Mutating an antibody Fv against a bacterial DUF2249 domain-containing protein

Target sequence: MPNQELDLRAIPHGQRHGLVFAAFDELKLNESFVLVNDHDPNPLRMQMDFMRHGQLGWEYLERGPEAFRVKISRVAEARGKDGK

Starting Fv, with VH and VL each numbered sequentially: VH: EVQLVESGGGLVQPGGSLRLSCAASGFTVSRKWIHWVRQAPGKGLEWVASILSRYDLTYYADSVKGRFTISADTSKNTAYLQMNSLRAEDTAVYYCARSERILLSDSYLAYWGQGTLVTVSS VL: DIQMTQSPSSLSASVGDRVTITCRASQSISNNVAWYQQKPGKAPKLLIYSTSKLQSGVPSRFSGSRSGTDFTLTISSLQPEDFATYYCQQGGSYPSQWLTFGQGTKVEIK

All complexes were modelled, so the structures and binding outcomes are predictions rather than measurements.

1. The binder was changed by VH Y55F, and the predicted result was enhanced binding. In CDR-H2, Tyr55 had rested against target Phe21 and Ala22 and hydrogen-bonded to Asp25. Without the hydroxyl, the Fv settled differently, and Phe55 lay along target helix residues Gln15, Gly18, Leu19 and Ala22. VH Leu57 moved from target Gln15 and Leu19 to Ile11, VH Leu103 reached target Phe33, and VH Arg101 formed a salt bridge with target Glu31. VH Arg54 also left the like charge of target Arg52. The benefit probably came from this whole rearrangement, and the mutant became the best design so far.

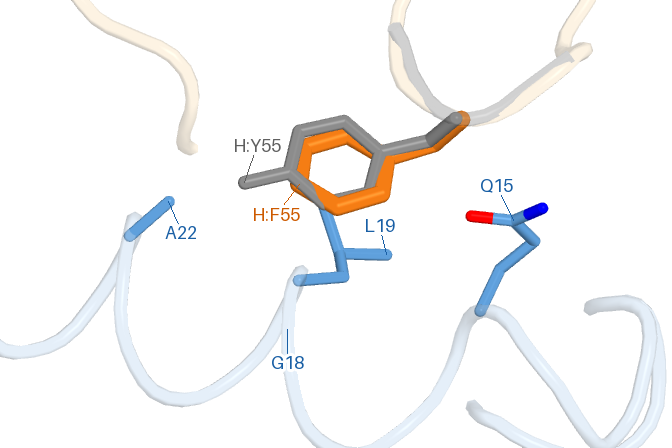
VH Y55F beside target Gln15, Gly18, Leu19 and Ala22, with the old binder overlaid on the new pose, the old side chain gray, the new one orange and target residues blue. Here and below, any dashes link polar atoms that lie close in one sampled model; only those that persist from model to model count as bonds in the text.

2. Following VH I102T, predicted binding was reduced. Ile102, in CDR-H3, had covered target Ala22 and Glu26 and made a backbone hydrogen bond to Glu26. Thr102 still touched and hydrogen-bonded to Glu26 but lost Ala22, and as the Fv moved, VH Leu103 lost target Phe33. This stretch of helix seemed to prefer the larger, nonpolar side chain, and Ile102 stayed.

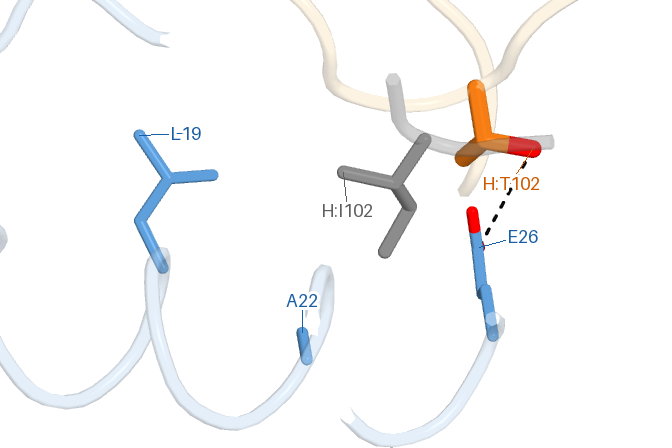
VH I102T with target Leu19, Ala22 and Glu26.

3. In the VH L57P mutant, modelled binding was far weaker than in the best design so far. Leu57 had made a hydrophobic contact with Ile11 in a target loop, whereas the mutant could not be placed reliably on the target. Proline may have both removed that contact and distorted CDR-H2 near Phe55. It was discarded.

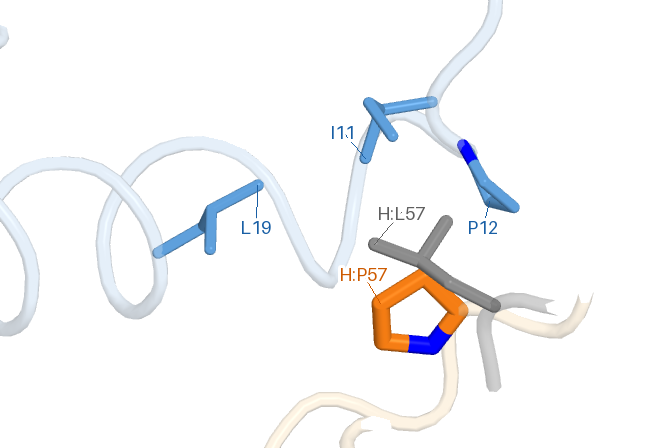
VH L57P with target Ile11, Pro12 and Leu19.

4. VH K32Y/D56N/L103S amounted to a downgrade in predicted binding. Ser103 hydrogen-bonded to the target Glu5 backbone but gave up the contacts of Leu103 with Ala23 and Phe33. Asn56 only grazed target Gln15, to which Asp56 had hydrogen-bonded, and Tyr32 lost the faint contact of Lys32 with target Glu26. Uncovering the nonpolar patch was a plausible cost, though the mutations were not separated. None was kept.

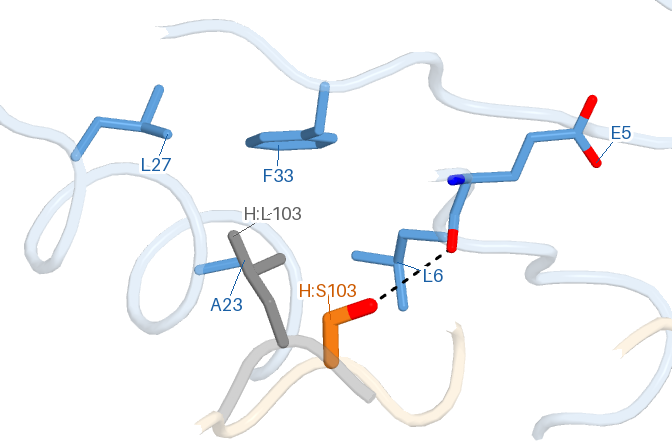
VH L103S with target Glu5, Leu6, Ala23, Leu27 and Phe33.

5. VH L57S with VL N32D/G92P was expected to lower affinity. No dependable binding arrangement emerged, so new contacts could not be read. Previously, VH Leu57 had met target Ile11, VL Asn32 had skimmed target Asn3, and VL Gly92 had had no lasting contact. Losing the leucine may again have mattered, but either VL mutation could have contributed. The set was dropped.

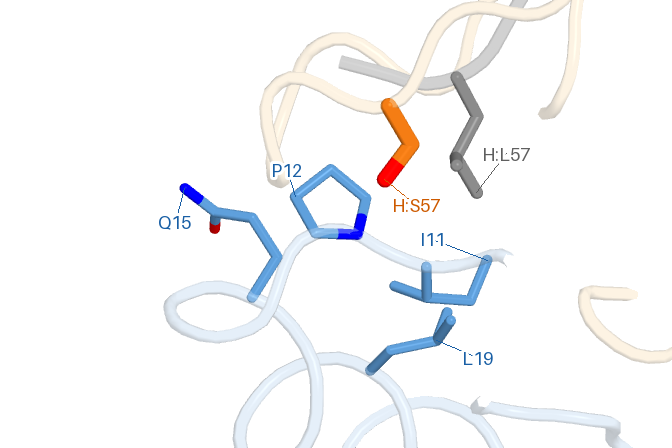
VH L57S with target Ile11, Pro12, Gln15 and Leu19.

6. Introduced together, VH R101Q/L103Y and VL N32D were a predicted setback. Arg101 had formed a salt bridge with target Glu31 and a hydrogen bond to the Glu26 backbone, while neutral Gln101 only brushed Gln4 and Glu26. VH Ile102 also lost its backbone bond to Glu26. Tyr103 retained target Ala23 and Phe33, adding Gln4 and a hydrogen bond to the Ala23 backbone, and VL Asp32 remained marginal at target Asn3. The missing positive charge was the likeliest cause, though unproven, and the mutant was set aside.

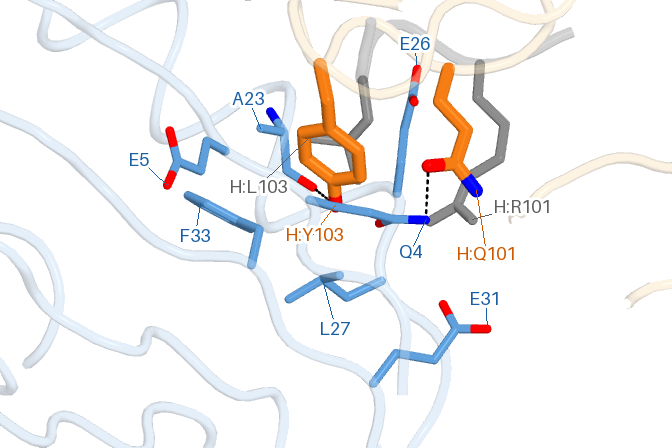
VH R101Q/L103Y with target Gln4, Ala23, Glu26, Glu31 and Phe33.

7. The mutation VH S105D impaired computed binding. Ser105, in CDR-H3, had hydrogen-bonded to the backbone of target Asn3, whereas Asp105 merely leaned on Gln4. Aspartate lacks serine's hydroxyl donor and brought negative charge near target Glu5, either of which could explain the decline. Serine was retained.

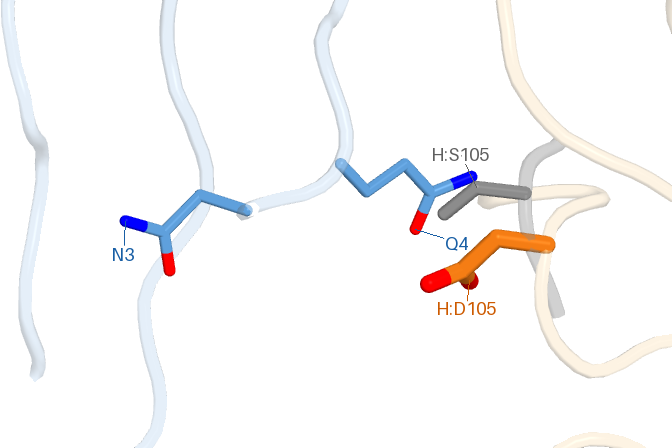
VH S105D with target Asn3 and Gln4.

8. Following VH R54K/L57F/L103I, predicted binding was greatly reduced. Arg54 had been barely within reach of target Gln15 and Ala22, while Leu57 had contacted Ile11, and Leu103 had contacted Ala23 and Phe33. The mutant had no trustworthy docked position, so contacts could not identify the cause. Every replacement of Leu57 had now coincided with this uncertainty, hinting that shape mattered there as well as hydrophobicity. Nothing was carried forward.

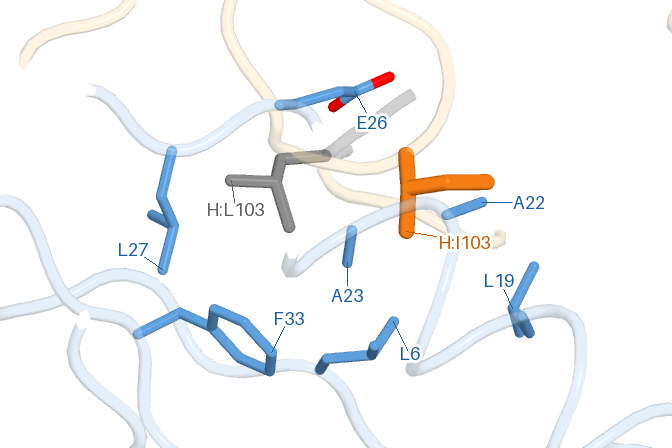
VH L103I with target Leu19, Ala22, Ala23, Glu26 and Phe33.

9. In the VH R101A mutant, the modelled association was weaker than in the best design so far. Alanine kept no persistent contact, forfeiting the salt bridge to target Glu31 and the hydrogen bond to the Glu26 backbone. VH Ile102 lost its backbone bond to Glu26, and VH Leu103 lost target Ala23. This lone mutation suggested that Arg101 both complemented the acidic patch and steadied its CDR-H3 neighbours, and the arginine stayed.

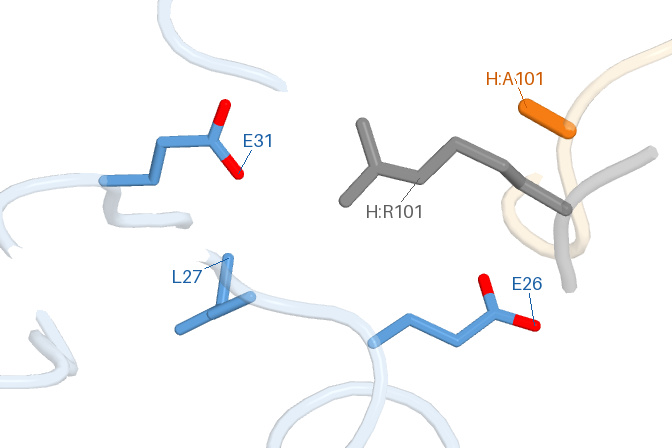
VH R101A with target Glu26, Leu27 and Glu31.

10. VH R54P proved a downgrade for predicted binding. Arg54 had only skirted target Gln15 and Ala22, and Pro54 still skirted Gln15. However, the Fv was repositioned and VH Phe55 lost target Ala22, while VH Leu103 and Leu104 gained backbone hydrogen bonds to target Glu26 and Gln4, respectively. Proline's constraint on the backbone may have unseated the adjacent phenylalanine. It was not adopted.

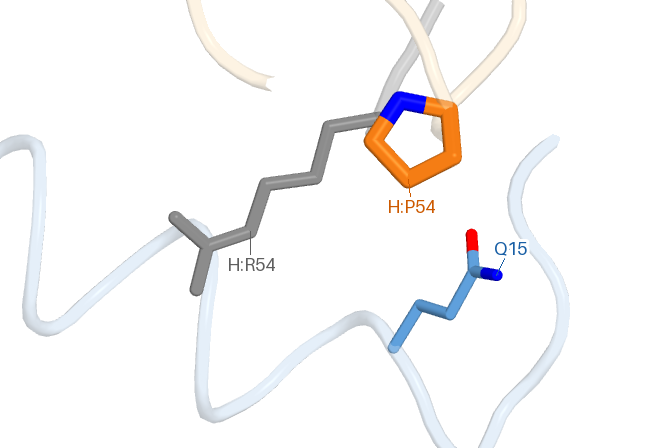
VH R54P with target Gln15, the old binder overlaid on the new pose.

11. VL G92S was expected to leave affinity about the same. Neither glycine nor serine at this CDR-L3 position engaged the target consistently, which probably explained the tolerance. Elsewhere, VH Arg101 gained contact with target Glu26 and VL Tyr94 with target Leu6, while VH Phe55 lost target Gln15. Glycine was kept.

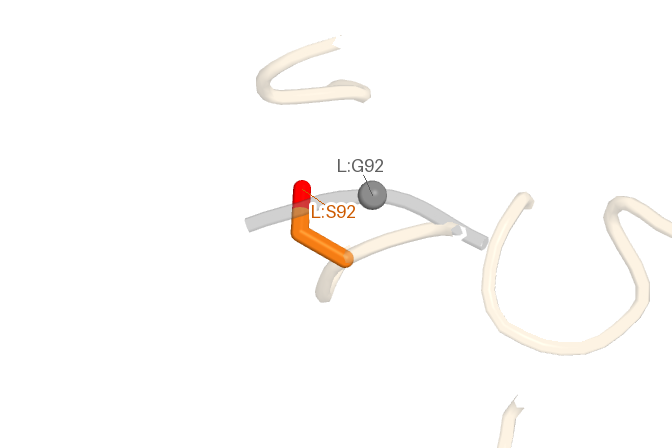
VL G92S, with the old binder overlaid on the new pose and no target residue near enough to draw.

12. Introduced into this binder, VH R54M/E100Y with VL S30H was roughly neutral for predicted binding. In CDR-L1, Ser30 had grazed target Asn3, whereas His30 touched and hydrogen-bonded to Glu5, although VL Tyr94 lost its own Glu5 contact. VH Met54 lost the slight contacts of Arg54, and VH position 100 traded a marginal approach to target Glu26 for one to Lys28. These peripheral changes may have been minor or may have cancelled out. The best design so far was unchanged.

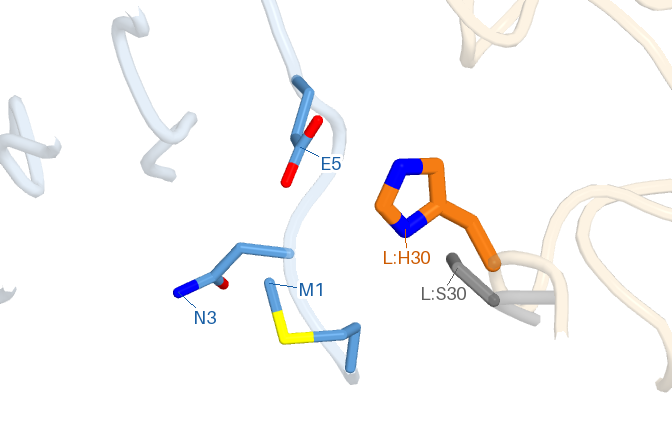
VL S30H with target Met1, Asn3 and Glu5, the old binder overlaid on the new pose.

13. The binder was changed by VH D106S, and what followed was a predicted enhancement. Asp106, in CDR-H3, had found no regular partner, but Ser106 hydrogen-bonded to target Gln4. VH Arg101 also came to lie against target Glu26, while VL Tyr94 lost target Glu5. A small neutral hydroxyl probably suited Gln4, and removing a negative charge may have eased the approach to the target's glutamates. This mutant, carrying VH Y55F/D106S, became the best design so far.

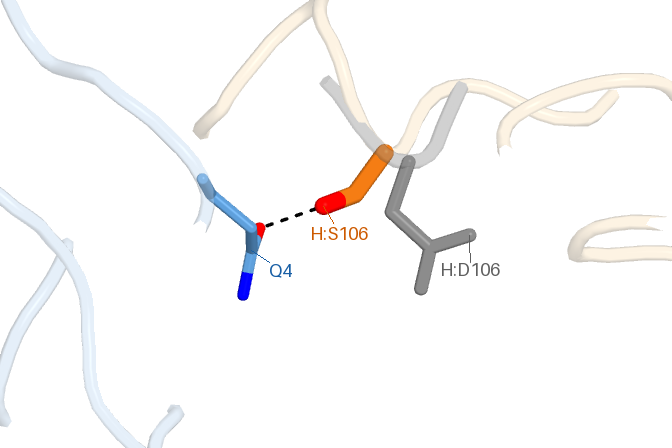
VH D106S with target Gln4.

14. Following VH R101N/S105D with VL Y94Q, predicted binding fell sharply. In the best design so far, Arg101 had formed salt bridges with target Glu26 and Glu31, Ser105 had lightly touched Gln4 and Glu5, and VL Tyr94 had rested on target Leu6. The mutant's placement was too uncertain to assign contacts. The result agreed with the earlier costs of losing Arg101 and adding Asp105, leaving the share of VL Y94Q unknown. All were rejected.

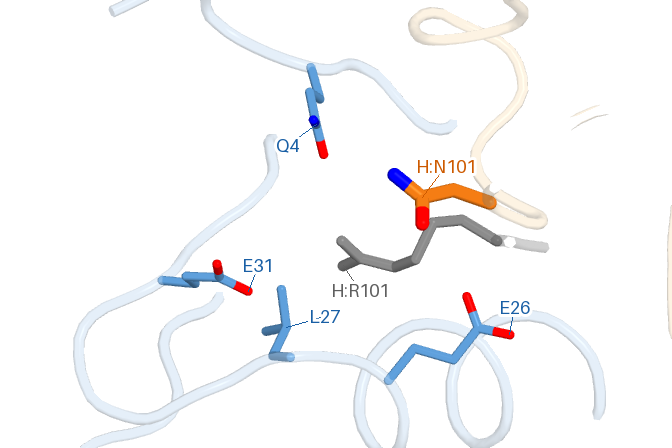
VH R101N with target Gln4, Glu26, Leu27 and Glu31.

15. In the mutant combining VH L103I/L104P with VL N32Y, modelled binding was stronger than in the best design so far. Ile103 kept target Gln4, Ala23 and Phe33, lost Leu6, and gained a backbone hydrogen bond to Glu26. Pro104 just reached target Glu5 and Leu6, where Leu104 had held no stable contact. VL Tyr32, unlike Asn32, lay against target Gln4 and hydrogen-bonded to it and to Glu31. VH Arg101 exchanged its bond to the Glu26 backbone for one to Gln4. The tyrosine's reach and a stiffer CDR-H3 may both have helped, but no mutation could be credited alone. L103I had also appeared in mutant 8, so it evidently could be tolerated in another setting. The whole set was kept.

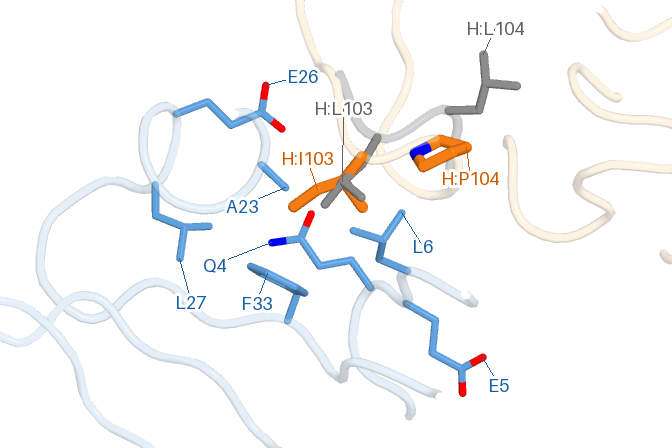
VH L103I/L104P with target Gln4, Glu5, Leu6, Ala23, Glu26 and Phe33.

The best design overall carried VH Y55F/L103I/L104P/D106S and VL N32Y. It was predicted to bind far better than the starting Fv, with moderate confidence in its interface.

Final sequence: VH: EVQLVESGGGLVQPGGSLRLSCAASGFTVSRKWIHWVRQAPGKGLEWVASILSRFDLTYYADSVKGRFTISADTSKNTAYLQMNSLRAEDTAVYYCARSERIIPSSSYLAYWGQGTLVTVSS VL: DIQMTQSPSSLSASVGDRVTITCRASQSISNYVAWYQQKPGKAPKLLIYSTSKLQSGVPSRFSGSRSGTDFTLTISSLQPEDFATYYCQQGGSYPSQWLTFGQGTKVEIK

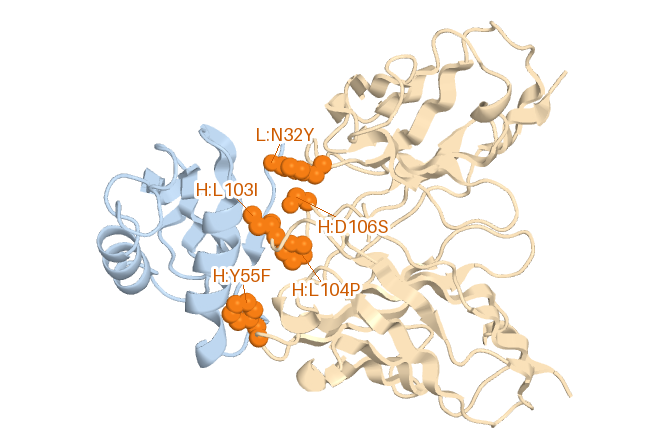
The final complex, with the target pale blue, the binder pale orange and side chains that differ from the start as orange spheres.

Against this target, the predictions favored nonpolar side chains along the helix and beside it: VH Phe55 over target Gly18, Leu19 and Ala22, VH Ile102 over Ala22 and Ala23, isoleucine or leucine at VH 103 against Ala23 and Phe33, and VH Leu57 on Ile11. They favored a long, positive VH Arg101 at target Glu26 and Glu31, and neutral hydrogen-bonding groups along the target's N-terminal stretch, namely VH Ser105, VH Ser106 and, as part of a combination, VL Tyr32. They disfavored removing Arg101, aspartate at VH 105 or 106, small polar residues at VH 102 and probably 103, and proline at VH 54 or 57.